Target, UPF0342 protein D271_07045 from Ligilactobacillus saerimneri: MVNIYDTANQLQADLRQIKEYKELQAAFAALKEDEEAYAVFQELRKAQDELQKRQQDGSLADIKPEEAKKMHEIGQKAASFDAVKRLMEKERALSVVVDNIEQALFKPITELYES

Starting nanobody (VHH): EVQLVESGGGLVQPGGSLTLSCAASGFSISMKRMAWYRQAPGKKRELVAGIGVLGITDYMDSVKGRFTISRDNAKNSVYLQMNSLRAEDTAVYYCATVPPGRKFESLDDVDLWGQGTLVTVSS

Computed backbone of the complex, before any changes:
């Protein structure tokens, strides 16, 4: 008898071992060693956290033009570092794998709704 | 059901602001690339802003400094803050998912569209 939750746990374990996951881990480690790139990446994360807080408290409309330009500049600066570009490449590669798994998982369900 | 539902559109004067929201249902956005597109009357649909899984964003040139995209994975939602609105921003705005490894600018690569929300900027 198949235990679907044991299968899900095995999938999680396998995901941690695949090349795409390990390469993403290595890309994060490399980013942290590039102090300038990492600092800008942390600024980007802080900007996104601030946007999330403003959404939660209803103050997104209060964002001033100079704040929005600064957030854009931080994003552009972050994307210009090789360490961040490599992180993005590895994230996209892992996302392809995750997307394929998700499509396979939902296929039996979507088939039930097709005529 | 798998869908994206936009809200927050409306009528606003030039220089005004609007916040668009996109709520996903039937799937998690946590590992999805999300974007906003717009289509003005008589024009082709175009990228406005995209946001990746890691929070790295991409904006079309004409909205840089005026619009801000954000995501809240816990609420399964994506937002577009539109400030300093101009008449040329008038359009139907669509939320979408974009497959991994694809560029936000390519409309053919979008795998799920919302129904859209109308933004009208007029004096």
């Amino acid at each position: 008898m198949v235990n679907i939750y044991d299968t899900a746990n095995q999938l999680q374990a396998d995901l941690r071992q695949i090349k795409e996951y390990k390469e993403l881990q290595a890309a994060f480690a490399a980013l942290k060693e590039d102090e300038e790139a990492y600092a800008v990446f942390q600024e980007l994360r802080k900007a996104q956290d601030e946007l999330q807080k403003r959404q939660q408290d209803g103050s997104l409309a209060d964002i001033k033009p100079e704040e929005a330009k600064k957030m854009h500049e931080i994003g552009q600066k972050a994307a210009s570092f090789d360490a961040v570009k490599r992180l993005m490449e590895k994230e996209r590669a892992l996302s392809v794998v995750v997307d394929n798994i998700e499509q396979a998982l939902f296929k039996p369900i979507t088939e039930l709704y097709e005529s | 059901e798998v869908q994206l539902v936009e809200s927050g559109g409306g009528l606003v004067q030039p220089g005004g602001s609007l916040t668009l929201s996109c709520a996903a249902s039937g799937f998690s956005i946590s590992m999805k690339r999300m974007a906003w597109y717009r289509q003005a009357p008589g024009k082709k649909r175009e990228l406005v802003a995209g946001i990746g899984v890691l929070g790295i964003t991409d904006y079309m040139d004409s909205v840089k400094g005026r619009f801000t995209i954000s995501r809240d994975n816990a609420k399964n939602s994506v937002y577009l803050q539109m400030n300093s609105l101009r008449a040329e921003d008038t359009a139907v705005y669509y939320c979408a998912t974009v497959p991994p490894g694809r560029k936000f600018e390519s409309l053919d690569d979008v795998d799920l569209w919302g129904q859209g929300t109308l933004v009208t900027v007029s004096s």

The site is almost entirely helical. In the binder's CDR2, Leu54 rests against target Leu87 and Glu91, and Ile56 against target Leu44 and Met88. CDR1 and CDR3 meet the target between Ser95 and Glu102, while the framework lies along target residues from Leu51 to His72. Numbering runs sequentially along each chain and follows no antibody scheme. All structures and binding outcomes here are computational estimates, and none has been measured.

## Mutant 1: M31F + V53I

M31F + V53I is expected to bind about as well as the starting design, which remains the current lead. In CDR1, Phe31 covers target Val98 as methionine did. In CDR2, Ile53 stays against target Glu91, which gains backbone hydrogen bonds from binder positions 53 and 54. The bulkier hydrophobic pair fits but brings no net benefit.

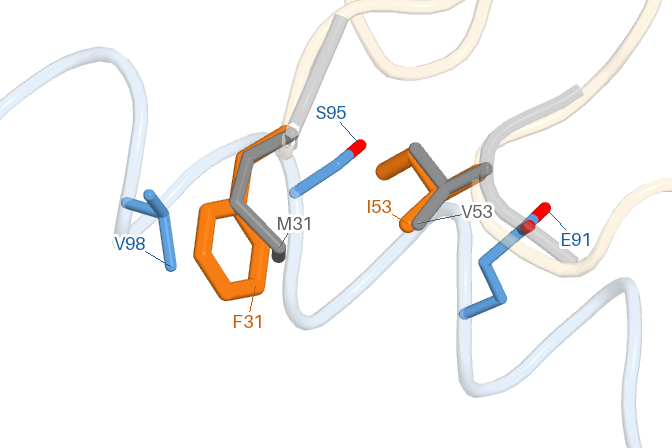
M31F + V53I near target Glu91, Ser95 and Val98, with old side chains gray, new ones orange and target residues blue. Throughout, dashed lines are the polar contacts of just the one model drawn; some don't hold up in repeat predictions, and the text doesn't count them.

## Mutant 2: T57L

T57L is expected to give a weaker binder. Thr57 in CDR2 only grazes target Gln48, yet with leucine the complex cannot be modelled reliably. So marginal a contact does not explain the loss.

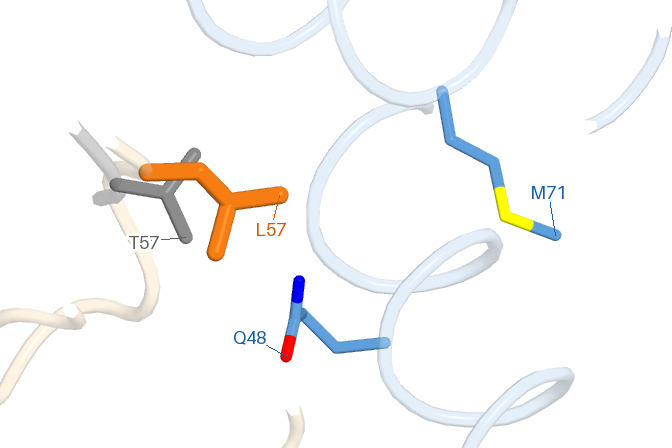
T57L beside target Gln48 and Met71.

## Mutant 3: K32Y

With K32Y, the prediction is for weaker binding. Lys32 in CDR1 forms salt bridges with target Asp99 and Glu102, and the mutant has no dependable placement. Tyrosine carries no positive charge, so it probably cannot replace lysine as the partner of this acidic pair.

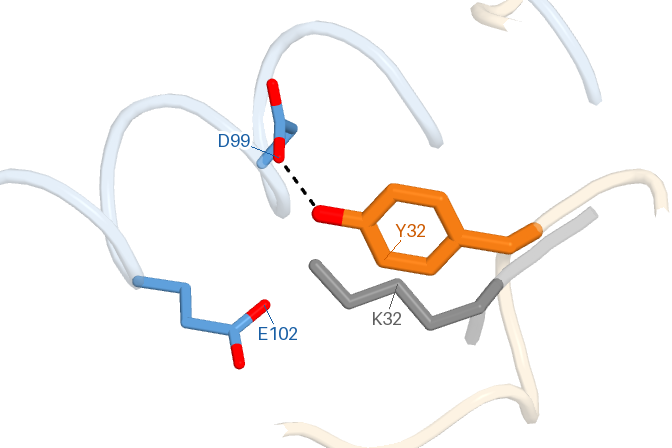
K32Y with target Asp99 and Glu102.

## Mutant 4: L54K + I56L

L54K + I56L is expected to be a much weaker binder. The original CDR2 side chains lie against a largely hydrophobic surface that includes target Leu44, Leu87 and Met88. One swap adds a charge there and the other moves a branch, and no convincing bound arrangement remains. This mutant alone cannot separate their effects.

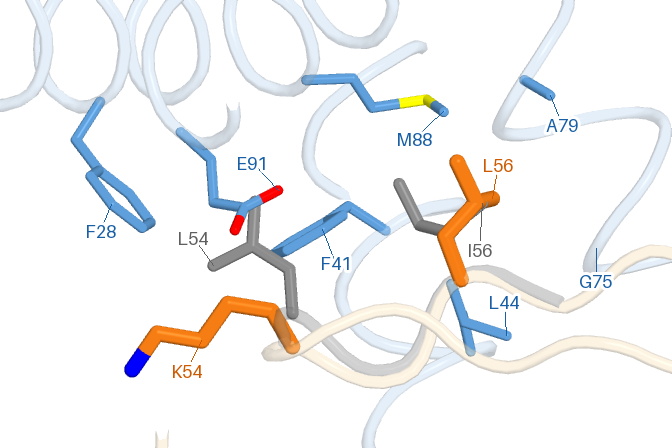
L54K + I56L laid onto the current lead's pose, near target Phe41, Leu44, Met88 and Glu91.

## Mutant 5: L54K

On its own, L54K is also expected to make a much weaker binder. Binder Leu54 touches target Leu87 and Glu91, whereas the lysine version cannot be placed with confidence. Burying a charge near the target leucine likely costs more than the glutamate can repay. This swap is enough to account for the previous result, leaving the effect of I56L unknown.

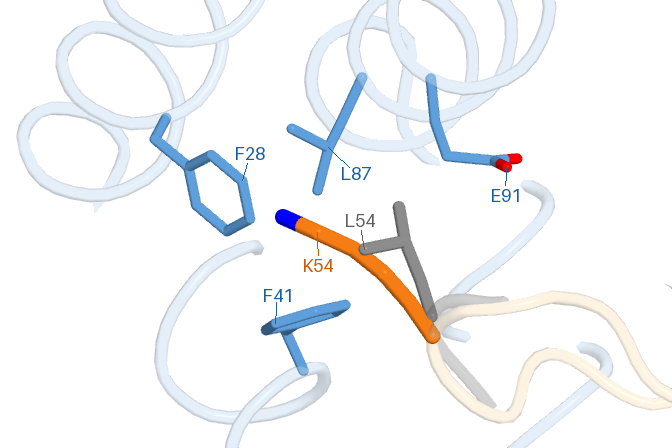
L54K laid onto the current lead's pose, among target Phe28, Phe41, Leu87 and Glu91.

## Mutant 6: P100Y

P100Y leaves expected binding about the same and is not kept. Pro100 in CDR3 sits on target Ser95 and Val96. Tyrosine trades the Val96 contact for target Glu91 and Arg92, hydrogen bonding to the glutamate, and the gains and losses seem to cancel.

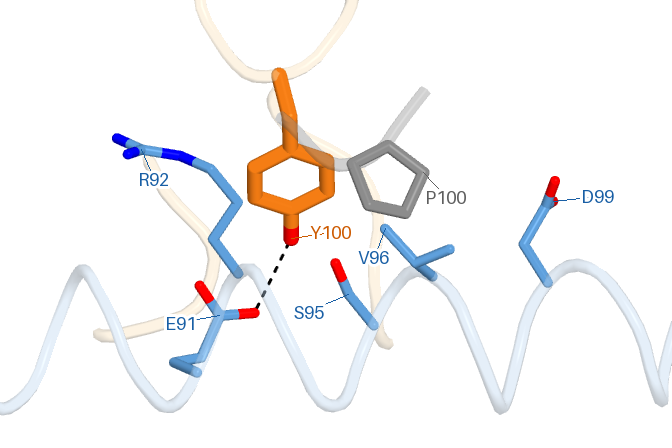
P100Y with target Glu91, Arg92, Ser95 and Val96.

## Mutant 7: V53Y + Y59R

A weaker binder is expected from V53Y + Y59R. In the current lead's CDR2, Val53 touches target Glu91 and Tyr59 leans on target His72, but the mutant's binding geometry is uncertain. Crowding by the new tyrosine or loss of the ring against the histidine could be responsible.

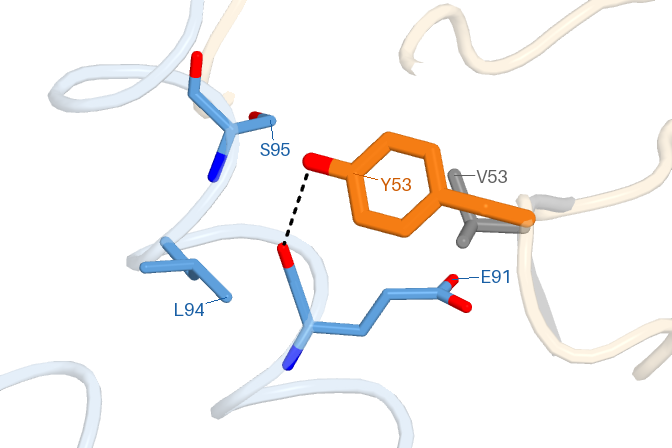
V53Y near target Glu91, Leu94 and Ser95.

## Mutant 8: I51D + I56L

I51D + I56L is expected to weaken binding. In CDR2, Ile51 just brushes target Gln48, while Ile56 fits against target Leu44 and Met88. The mutant gives no trustworthy complex. Aspartate may unsettle a position that usually faces the nanobody's interior, although the leucine could also contribute.

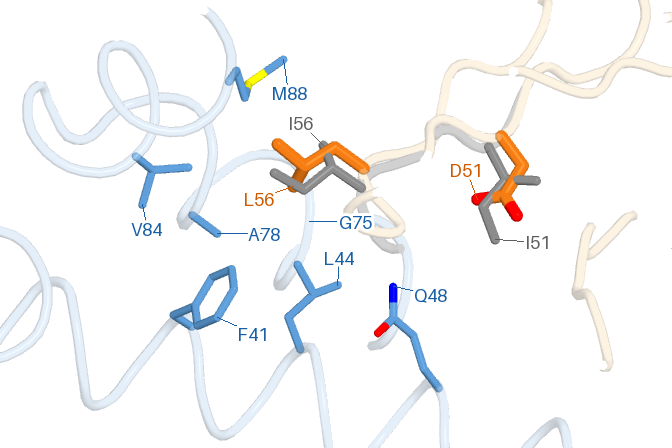
I51D + I56L with target residues including Leu44, Gln48 and Met88.

## Mutant 9: D58N

D58N is expected to be a much weaker binder. Asp58 in CDR2 has no lasting contact with the target, and the asparagine version cannot be positioned reliably. The contacts offer no explanation, though the charge might support the binder's own loop structure.

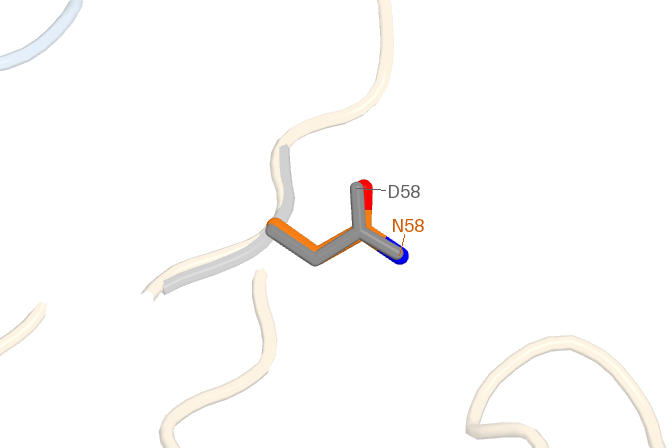
D58N laid onto the current lead's pose, with no target residue close enough to draw.

## Mutant 10: K103D

K103D is expected to be a stronger binder and becomes the current lead. Neither lysine nor aspartate at this CDR3 position holds a steady target contact. Elsewhere, binder Arg33 now lies near target Arg92, a pairing of like charges that would not explain a gain. An indirect effect on loop shape or overall charge is plausible.

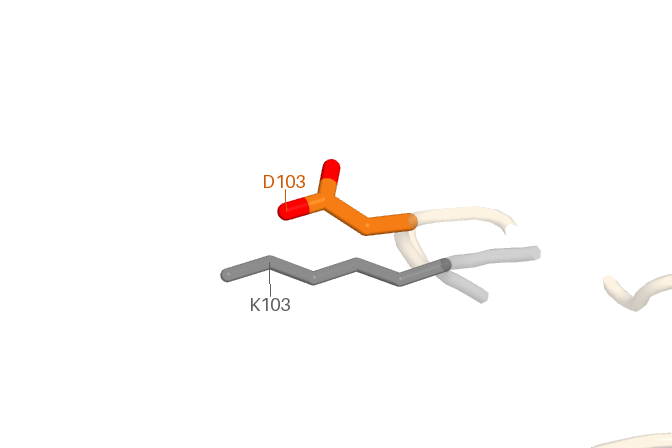
K103D, with no target residue near enough to show.

## Mutant 11: M31S + I56Y

For M31S + I56Y, expected binding is much weaker than the current lead's. Binder Met31 covers target Ser95 and Val98, and binder Ile56 meets target Leu44 and Met88, while the mutant finds no clear fit. Serine offers less hydrophobic surface and tyrosine may be too large, but neither is tested alone.

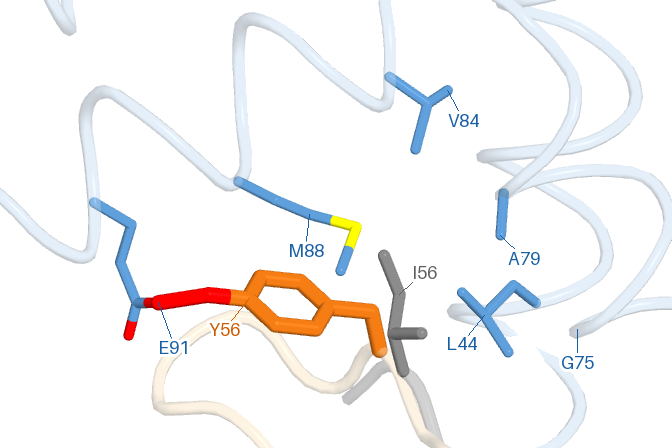
I56Y among target Leu44, Gly75, Ala79, Val84 and Met88.

## Mutant 12: G101Q + R102G

G101Q + R102G gives what is expected to be a stronger binder, so both swaps join K103D in the current lead. In CDR3, Gly101 skims target Arg92 and its replacement skims target Val96, while position 102 makes no persistent contact either way. Framework Asn83 gains a contact with target Ala61. Less positive charge or a shift in loop flexibility may help, but neither swap can be credited separately.

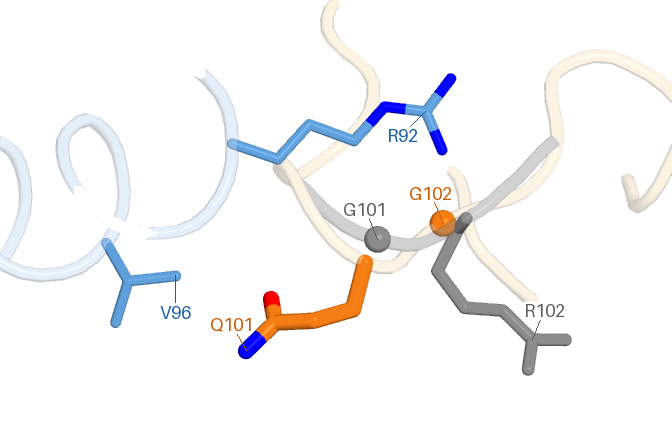
G101Q + R102G near target Arg92 and Val96.

## Mutant 13: F27I + L54I

F27I + L54I is expected to be a comparable binder, and the current lead stands. Position 27 in CDR1 only just reaches target Glu102 with either residue. Binder Ile54 keeps the contacts that leucine now makes with target Phe41, Leu87, Met88 and Glu91, suggesting that this patch accepts either aliphatic shape.

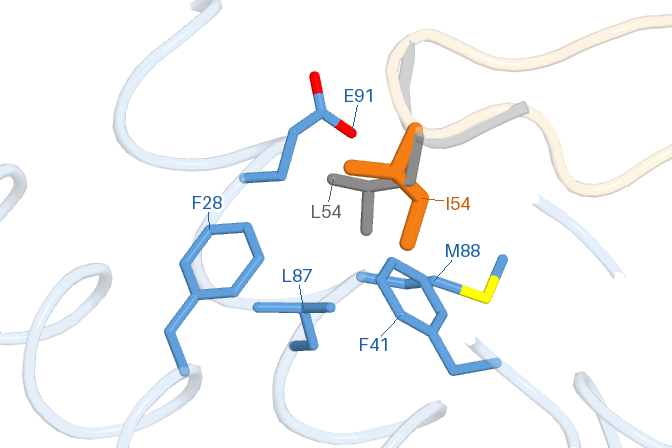
L54I among target Phe28, Phe41, Leu87, Met88 and Glu91.

## Mutant 14: S106D

No real change in binding is expected from S106D, which is set aside. Neither side chain at this CDR3 position engages the target consistently. Extra negative charge apparently does not help everywhere in the loop.

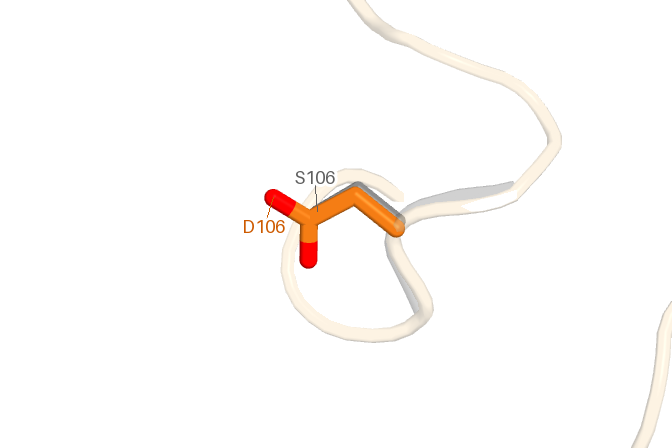
S106D, with no target residue within drawing distance.

## Mutant 15: M31T

M31T is expected to roughly match the current lead and is not carried forward. Binder Met31 spans target Leu94, Ser95 and Val98. Threonine keeps only Val98 of these but adds a hydrogen bond to target Asp99, which may offset the lost packing.

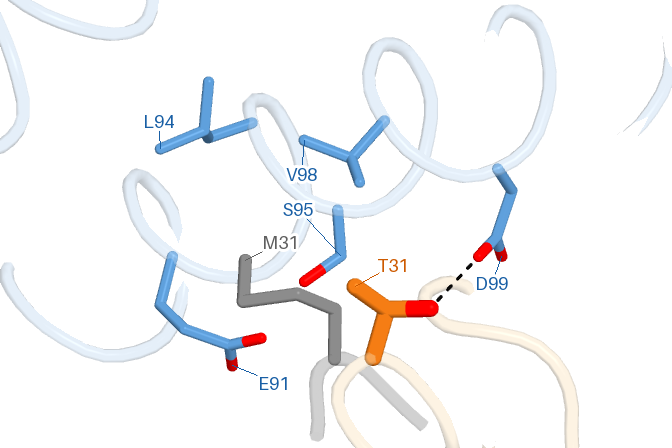
M31T beside target Leu94, Ser95, Val98 and Asp99.

## Mutant 16: I56W + P100Y

A much weaker binder is expected with I56W + P100Y. Binder Ile56 rests on target Leu44 and Met88, and binder Pro100 on target Arg92, Ser95 and Val96, but the mutant's interface is unresolved. Since P100Y was tolerated earlier, the bulky tryptophan is the likelier cause, although CDR3 has changed since then.

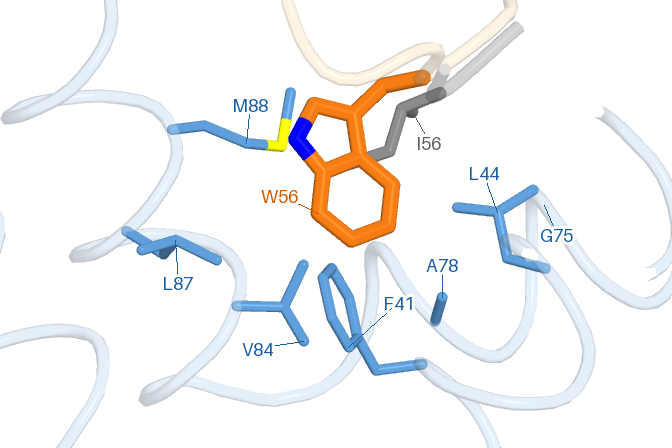
I56W among target Phe41, Leu44, Val84, Leu87 and Met88.

## Mutant 17: R33Y

R33Y is expected to be a weaker binder. In CDR1, it removes the like charge near target Arg92, and the tyrosine packs and hydrogen bonds with both that residue and target Glu91. Meanwhile, framework Thr68 loses touch with target Ala68. The local contacts look better and do not explain the result, but the binder may shift at the framework's expense.

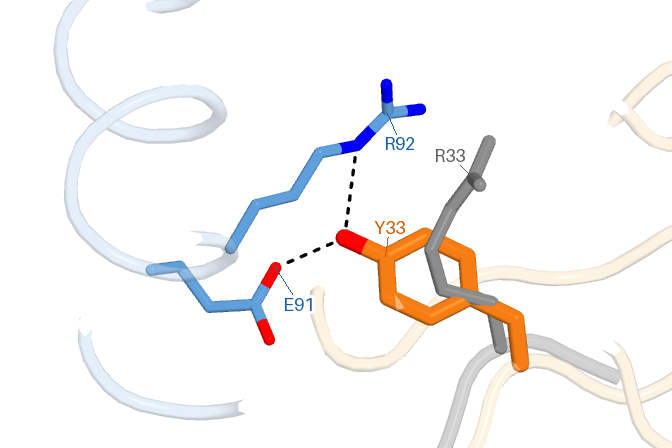
R33Y with target Glu91 and Arg92.

## Mutant 18: V53I + F104S

V53I + F104S is expected to bind much more weakly. Binder Ile53 keeps valine's contact with target Glu91, and position 104 in CDR3 has no stable target contact before or after. However, binder Lys32 loses its salt bridge to target Glu102, and binder Thr68 and Pro100 part from target Ala68 and Arg92, respectively. V53I was tolerated alongside M31F, so suspicion falls on losing Phe104, which may brace CDR3.

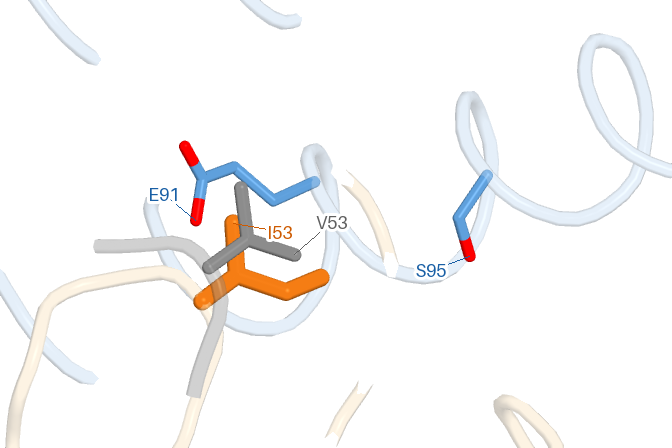
V53I near target Glu91 and Ser95.

## Mutant 19: V53K

The expectation for V53K is a weaker binder. Lysine in CDR2 lies against target Glu91 as valine did, without forming a salt bridge, and framework Asn83 loses its contact with target Ala61. A compact hydrophobic side chain seems to suit this spot better, despite the neighbouring acid.

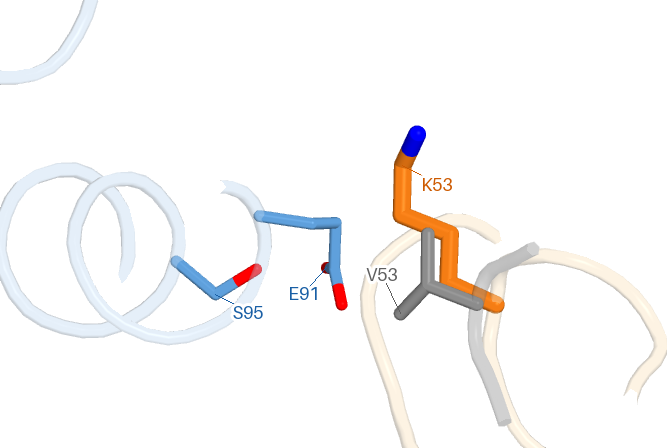
V53K beside target Glu91 and Ser95.

## The resulting design

The best design overall carries G101Q + R102G + K103D: EVQLVESGGGLVQPGGSLTLSCAASGFSISMKRMAWYRQAPGKKRELVAGIGVLGITDYMDSVKGRFTISRDNAKNSVYLQMNSLRAEDTAVYYCATVPPQGDFESLDDVDLWGQGTLVTVSS

It is expected to be a much stronger binder than the start, with moderate confidence in the modelled interface.

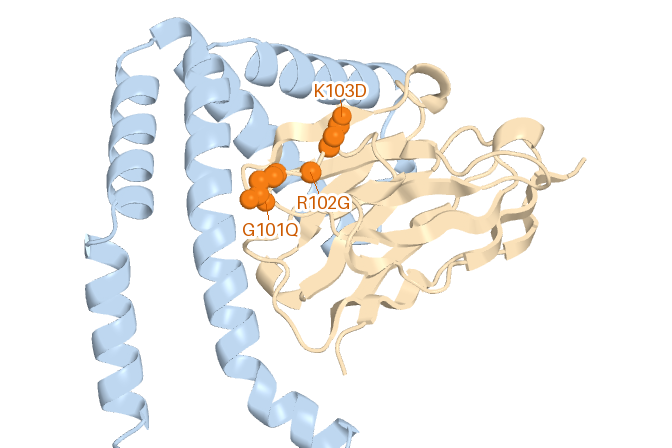
The whole final complex, with the target pale blue, the binder pale orange and the changes G101Q + R102G + K103D as orange spheres.

## What this target wants

The predictions favor aliphatic CDR2 side chains against target Phe41, Leu44, Leu87 and Met88. That means leucine or isoleucine at binder position 54 and isoleucine at 56, with valine or isoleucine at 53 beside target Glu91. They also favor a positive Lys32 facing target Asp99 and Glu102. Binder positions 31 and 100 are more permissive, accepting phenylalanine or threonine at the first and, in the starting loop, tyrosine at the second. Binder Tyr59 and framework residues including Thr68, Asp72, Tyr79 and Asn83 complete the modelled interface, though no framework swaps were tried.

In CDR3, the predictions prefer Gln101, Gly102 and Asp103 to the more basic original stretch, despite little direct contact. They disfavor lysine at binder positions 53 and 54, tyrosine at 32 and 33, and probably large aromatics at 56, which were only tested in combination. They also argue for keeping binder Thr57, Asp58 and probably Ile51 and Phe104, even though these make little or no contact with the target.